# Varying an antibody Fv against a bacterial UPF0033 domain-containing protein

The target is a bacterial UPF0033 domain-containing protein: MPADIHCDAELDASGLNCPLPLLKAKLELNRLASGQVLKVIATDAGSQRDFRAFAELAGHQLLREEADQGQYRYWLRKK

Starting Fv, numbered sequentially along each chain: VH: EVQLVQSGAEVKKPGASVKVSCKASGYTFTDFGMHWVRQAPGQGLEWIGGIDPDDGKTYYRRKFQGRVTMTADTSTSTVYMELSSLRSEDTAVYYCARALYSGTFFLGQFAYWGQGTLVTVSS VL: DVQVTQSPSSLSASVGDRVTITCRSSQSLQYYEGFYALSWYLHKPGKAPQLLIYDASYRASGVPDRFSGSGSGTDFTLTISSLQPEDFATYYCLQYPGNDLTFGQGTKVEIK

Computed backbone of the complex, before any changes:
Amino acid sequence: MPADIHCDAELDASGLNCPLPLLKAKLELNRLASGQVLKVIATDAGSQRDFRAFAELAGHQLLREEADQGQYRYWLRKK
Amino acid sequence: EVQLVQSGAEVKKPGASVKVSCKASGYTFTDFGMHWVRQAPGQGLEWIGGIDPDDGKTYYRRKFQGRVTMTADTSTSTVYMELSSLRSEDTAVYYCARALYSGTFFLGQFAYWGQGTLVTVSS
Amino acid sequence: DVQVTQSPSSLSASVGDRVTITCRSSQSLQYYEGFYALSWYLHKPGKAPQLLIYDASYRASGVPDRFSGSGSGTDFTLTISSLQPEDFATYYCLQYPGNDLTFGQGTKVEIK
């Protein structure tokens, strides 16, 4: 299983509760060009629905989600 | 695909009640708040209130407090809005709309809407 | 209670025109750094409303590039850079922080 999707930026939102992981990710995506990839690390389980809903609303591509041992990881390709 | 399907049109007399349903599909029902918005003939959009289907908490615009009840049935993924003591001014198309949920209704970004339910209140 | 005032109430324009609609709130809508709790909707008779812009300036998926939102604090603008025939509609802003959501009064856009 490929573990190394390329990312152009990484946001560590560990320890932050909803909605902060999503809001910080929105700010980081504003700094990226179309087609670039943001990796987000979060620890709030509620972030899963937030990132899925946000990708759908904004039209970003959620390339991969991972969840293990209370850590959640998201790779978002900016539209 | 997210879909919100509402119950059919209603005709009511003044003083009666109406209960409109909104059945959700294509997503985890309890993850997102559900809101109700109406438009009377010749008028703008008016927010009525909303419900968090996870815990059943409701929030109503003050104008409707005491006349509106919103409930959620998680077993059928359906939200209901009941409006009592109907008046002719309540004639409107009623819409359900799904919010982007982040534990509150402050992210009311309504990307998904039901088809609308016409409620007519006449003598 | 947050009040929102939308202007103009109606306008007439030709295909290709730049159209500007404003929405003003009675208090700041900022809810996070650079994010404002205001959205814009397009509504046509017989259809459900359609979300165009969220958080004042972010275009919802599927919304054409000609639609843009701007503003901060209390003053917000929806701009249609080149009006198309399908843009005949009434446009509404919505403020949404907290538990008291308020639509503006609407702006009807008519083609000459």

All structures and binding effects here are computed, not measured, and may be mistaken.

## Light-chain Y54->S/Y58->R

Problem. Light-chain Y54 rests against target L57, and light-chain Y58 hydrogen-bonds to target N30. Is predicted binding preserved, improved, or reduced following Y54->S/Y58->R?

Solution. Sharply reduced. No reliable complex emerges. Serine may leave L57 uncovered, and target K26 may repel arginine, but the effects cannot be separated.

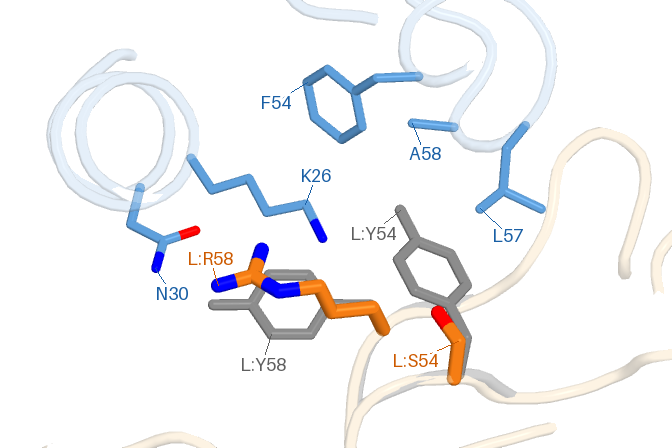
Light-chain Y54->S/Y58->R overlaid on the baseline pose, with old side chains gray, new ones orange, and target K26, N30, F54, L57 and A58 blue. These views use one predicted model apiece and draw its polar contacts as dashes; only those that persist from model to model count as bonds in the text.

## Heavy-chain F106->V

Problem. Heavy-chain F106 grazes target P19. Would F106->V tighten or loosen the modelled grip?

Solution. Loosen it. Valine makes no lasting contact, although heavy-chain D31 gains a salt bridge to target R49. The smaller side chain probably cannot reach the proline.

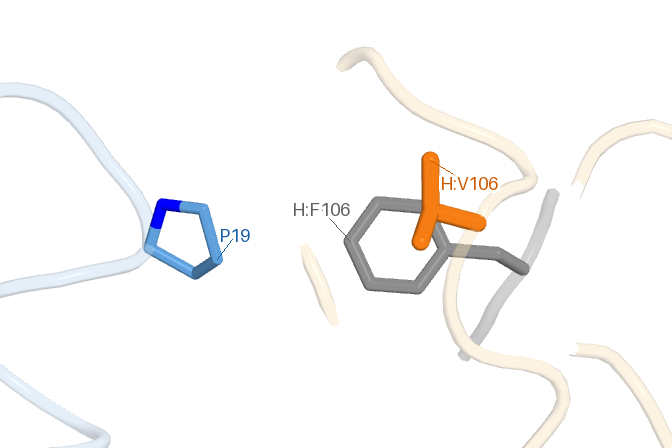
Heavy-chain F106->V beside target P19.

## Heavy-chain F32->H/light-chain Y54->M

Problem. Heavy-chain F32 covers target A53, and light-chain Y54 covers target L57. Could F32->H/Y54->M cost the binder some grip?

Solution. Yes, the predicted grip loosens greatly, and the binding orientation becomes uncertain. Either original ring may suit this nonpolar helix face better than polar histidine or flexible methionine.

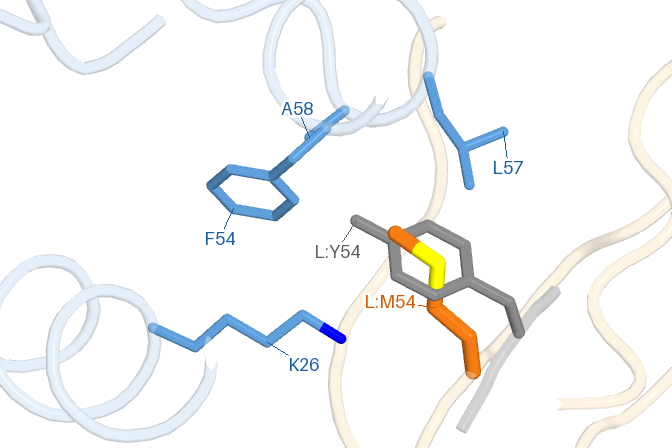
Light-chain Y54->M with target K26, F54, L57 and A58.

## Heavy-chain Y101->T/light-chain Y58->T

Problem. Heavy-chain Y101 brushes target D50, while light-chain Y58 bonds to target N30. Comment on whether Y101->T/Y58->T favours or disfavours binding.

Solution. It strongly disfavours predicted binding, leaving no dependable structure. Threonine keeps a hydroxyl but is probably too short at one or both sites.

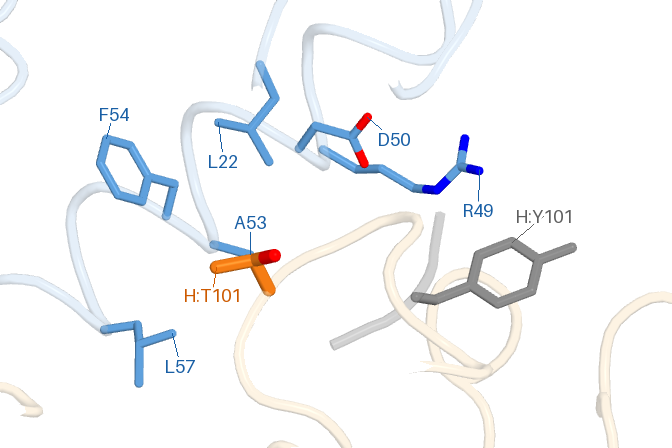
Heavy-chain Y101->T overlaid on the baseline pose, with target L22, R49, D50, A53, F54 and L57.

## Heavy-chain D31->Q/light-chain A60->I

Problem. Heavy-chain D31 lies against target R49, and light-chain A60 just reaches target L57. Would the D31->Q/A60->I variant bind less well than the baseline?

Solution. Yes, it is predicted to bind far less well, with no trustworthy placement. Losing the negative charge beside R49, crowding by isoleucine, or both could be responsible.

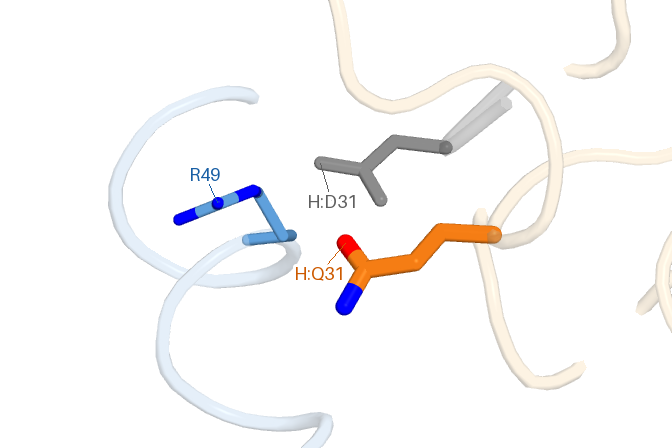
Heavy-chain D31->Q beside target R49.

## Light-chain F35->R/D55->G

Problem. Light-chain F35 lies across target K26 and L27, and light-chain D55 forms a salt bridge with K26. Tell me what F35->R/D55->G does to predicted affinity.

Solution. Lowers it greatly. The contacts are unresolved, but removing an acid and adding a positive charge beside a lysine plausibly turns attraction into repulsion.

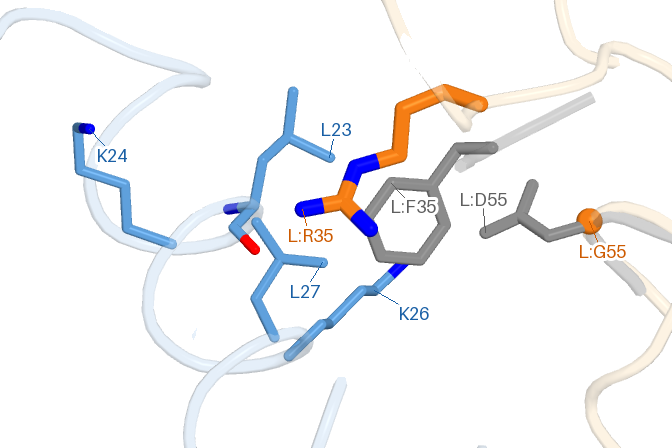
Light-chain F35->R/D55->G overlaid on the baseline pose, with target L23, K24, K26 and L27.

## Heavy-chain L100->T/light-chain A60->M

Problem. Heavy-chain L100 sits against target A53, and light-chain A60 grazes target L57. Is computed binding preserved, improved, or reduced following L100->T/A60->M?

Solution. Reduced. Both new residues meet L57, and heavy-chain D31 and S102 gain polar bonds to target R49 and D50. However, light-chain Y54 leaves L57, and heavy-chain Y112 loses its hydrogen bond to target E56. The displaced contacts apparently matter more.

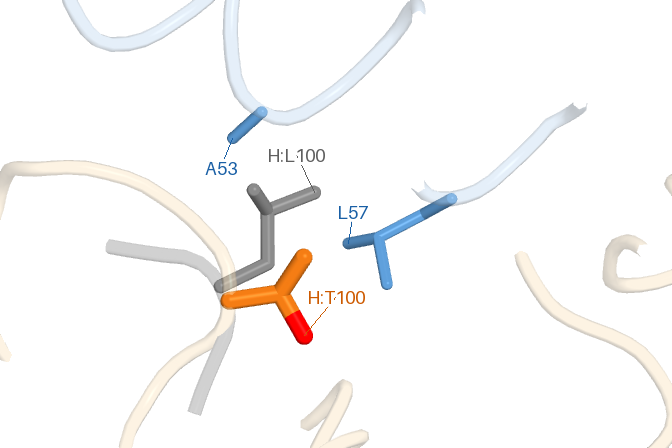
Heavy-chain L100->T with target A53 and L57.

## Heavy-chain F32->Y/light-chain Y58->D

Problem. Heavy-chain F32 covers target A53, and light-chain Y58 bonds to target N30. Would F32->Y/Y58->D tighten or loosen the expected grip?

Solution. Loosen it. Light-chain D58 forms a salt bridge with target K26, and polar bonds appear elsewhere. Yet heavy-chain Y32 only skims target R49, D50 and A53, and heavy-chain L100 leaves A53. Poorer packing there may outweigh the gains.

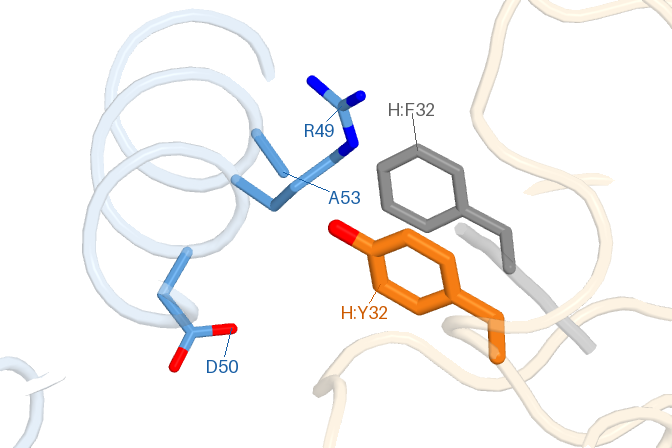
Heavy-chain F32->Y with target R49, D50 and A53.

## Heavy-chain Q109->I/light-chain Y58->D

Problem. The baseline is still the starting design, where heavy-chain Q109 brushes target L57 and light-chain Y58 bonds to target N30. Could Q109->I/Y58->D cost the binder some grip?

Solution. No, the predicted grip tightens, and this becomes the baseline. Isoleucine settles against L57, while aspartate pairs with target K26. Nonpolar packing and charge pairing may both contribute, as neither change is tested alone.

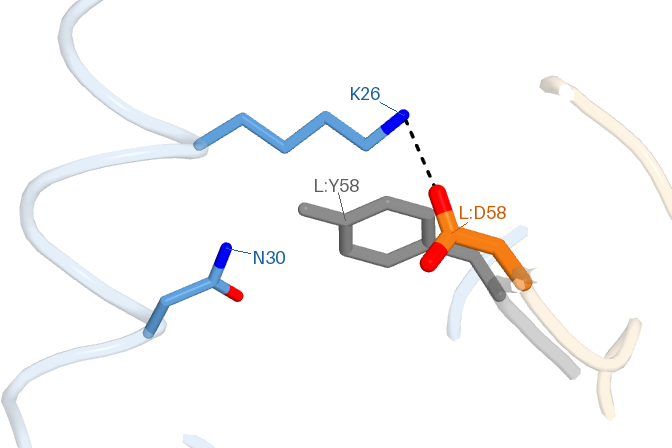
Light-chain Y58->D with target K26 and N30.

## Heavy-chain Y101->G/F105->Y

Problem. Heavy-chain Y101 grazes target D50, and heavy-chain F105 has no persistent target partner. Comment on whether Y101->G/F105->Y favours or disfavours predicted binding.

Solution. It does neither appreciably, so the baseline stands. Glycine skims target A53, and the new tyrosine lies against target C18 and P19. The changes may offset each other, or both may matter little.

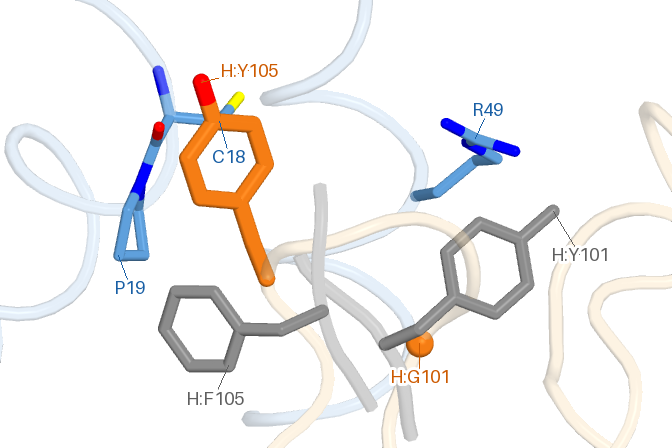
Heavy-chain Y101->G/F105->Y with target C18, P19 and R49.

## Light-chain G34->D

Problem. Light-chain G34 makes no consistent contact with the target. Would the G34->D variant bind less well than the baseline?

Solution. No, it is predicted to bind better, and the change is kept. Aspartate only brushes target L27, but light-chain Y32 now packs there, heavy-chain F105 reaches target P19, and heavy-chain T30 gains a backbone hydrogen bond with target R49. Replacing flexible glycine may help indirectly by settling the loop.

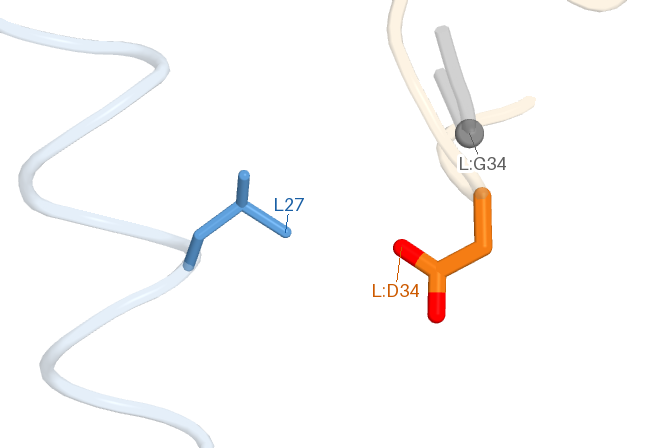
Light-chain G34->D beside target L27.

## Light-chain Y32->R/F35->Y

Problem. Light-chain Y32 covers target L20, L23 and L27, and light-chain F35 covers target L23, K26 and L27. Tell me what Y32->R/F35->Y does to computed affinity.

Solution. Lowers it steeply, with no credible docking. This leucine-rich surface probably accommodates the charge, the extra hydroxyl, or both poorly.

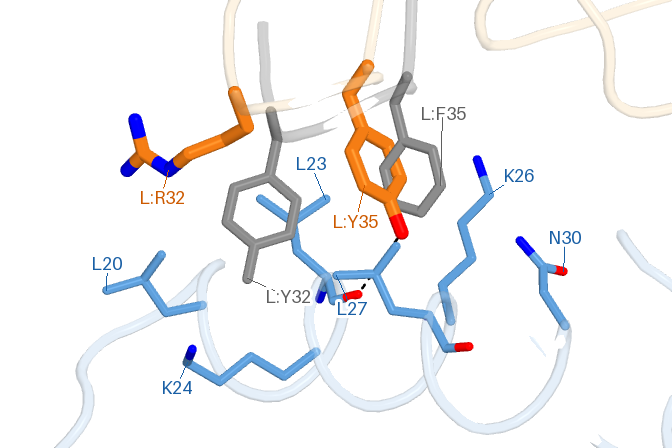
Light-chain Y32->R/F35->Y with target L20, L23, K24, K26, L27 and N30.

## Heavy-chain L107->F/A111->R

Problem. Heavy-chain L107 has no stable target contact, and heavy-chain A111 just reaches target L57. Is predicted binding preserved, improved, or reduced following L107->F/A111->R?

Solution. Improved, and both changes join the baseline. Phenylalanine covers target P19 and L23 as heavy-chain F105 leaves P19. Arginine rests against L57, presumably through its hydrocarbon stem. Greater reach at either position could explain the gain.

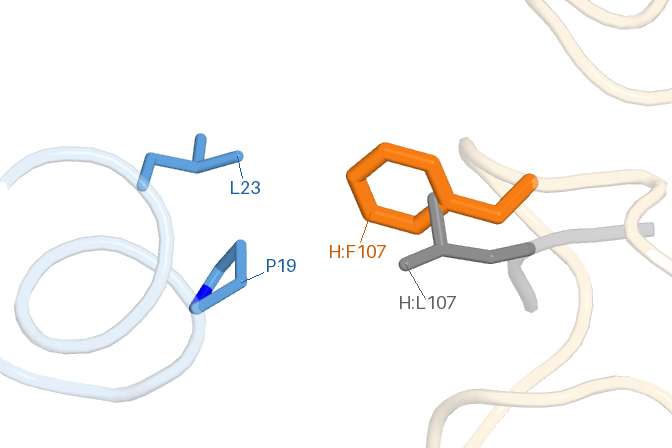
Heavy-chain L107->F with target P19 and L23.

## Light-chain D58->T

Problem. Light-chain D58 forms a salt bridge with target K26. Would D58->T tighten or loosen the modelled grip?

Solution. Loosen it greatly. Threonine finds no lasting partner, and heavy-chain F107 slips off target L23. A short, neutral side chain seemingly offers nothing in place of the salt bridge.

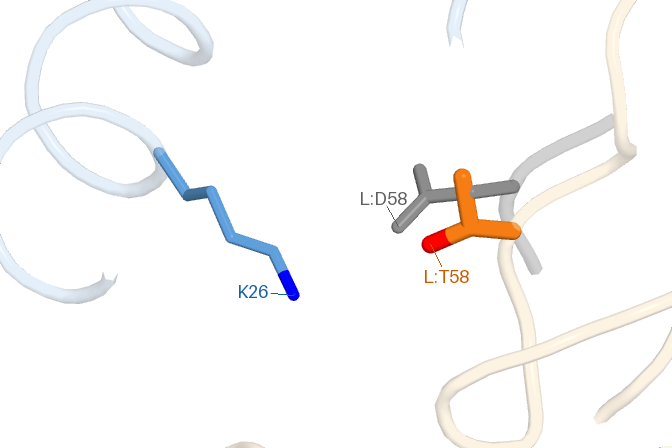
Light-chain D58->T beside target K26.

## Heavy-chain G108->I/light-chain D58->Y

Problem. Heavy-chain G108 has no regular target contact, while light-chain D58 pairs with target K26. Could G108->I/D58->Y cost the binder some grip?

Solution. No, the predicted grip stays about as before, and the baseline is unchanged. Isoleucine finds no steady partner, and tyrosine regains its hydrogen bond to target N30. Packing grows at target P19 and L22 but shrinks at L23 and L57, so the exchanges may balance.

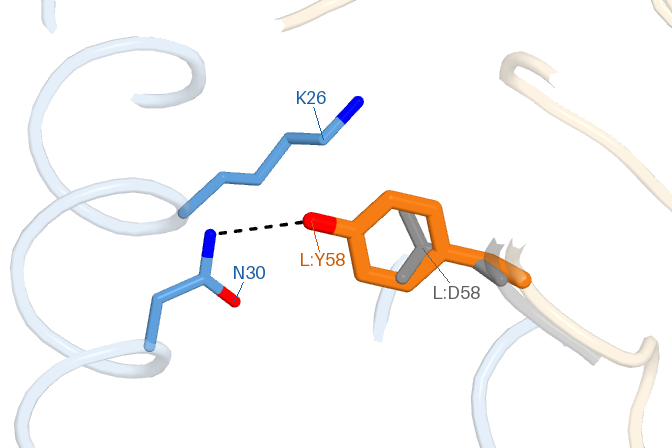
Light-chain D58->Y with target K26 and N30.

## The resulting design and what the target wants

The best design overall: VH: EVQLVQSGAEVKKPGASVKVSCKASGYTFTDFGMHWVRQAPGQGLEWIGGIDPDDGKTYYRRKFQGRVTMTADTSTSTVYMELSSLRSEDTAVYYCARALYSGTFFFGIFRYWGQGTLVTVSS VL: DVQVTQSPSSLSASVGDRVTITCRSSQSLQYYEDFYALSWYLHKPGKAPQLLIYDASDRASGVPDRFSGSGSGTDFTLTISSLQPEDFATYYCLQYPGNDLTFGQGTKVEIK

It carries heavy-chain L107->F/Q109->I/A111->R and light-chain G34->D/Y58->D. It is predicted to bind far better than the start, through a confidently modelled interface.

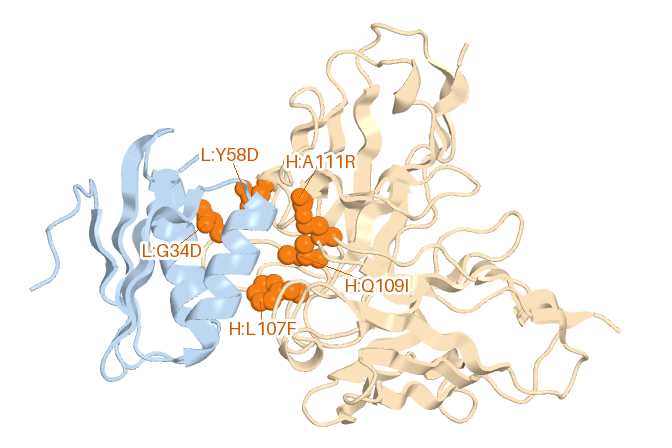
The final complex, with the target pale blue, the binder pale orange, and side chains differing from the start as orange spheres.

The predictions favour nonpolar cover over both target helices. Heavy-chain F32 and L100 cover target A53, while heavy-chain L100, I109 and R111 and light-chain Y54 surround target L57. Aromatic rings at heavy-chain 107 and light-chain 31, 32 and 35 cover the patch formed by target P19, L23 and L27. Nearby, aspartate is preferred to glycine at light-chain 34.

They also favour acids facing the target's positive charges: heavy-chain D31 at target R49, and light-chain D55 and D58 at target K26. Tyrosine reaching target N30 appears a workable alternative at light-chain 58. Hydrogen bonds from heavy-chain Y112 to target E56, and between the backbones of light-chain S61 and target L57, add further anchors.

The predictions disfavour threonine at light-chain 58 and valine at heavy-chain 106. Less certainly, since the evidence comes from paired changes, they argue against arginine near target K26 and its neighbouring leucines, and against trading the packing on target A53 for polar contacts.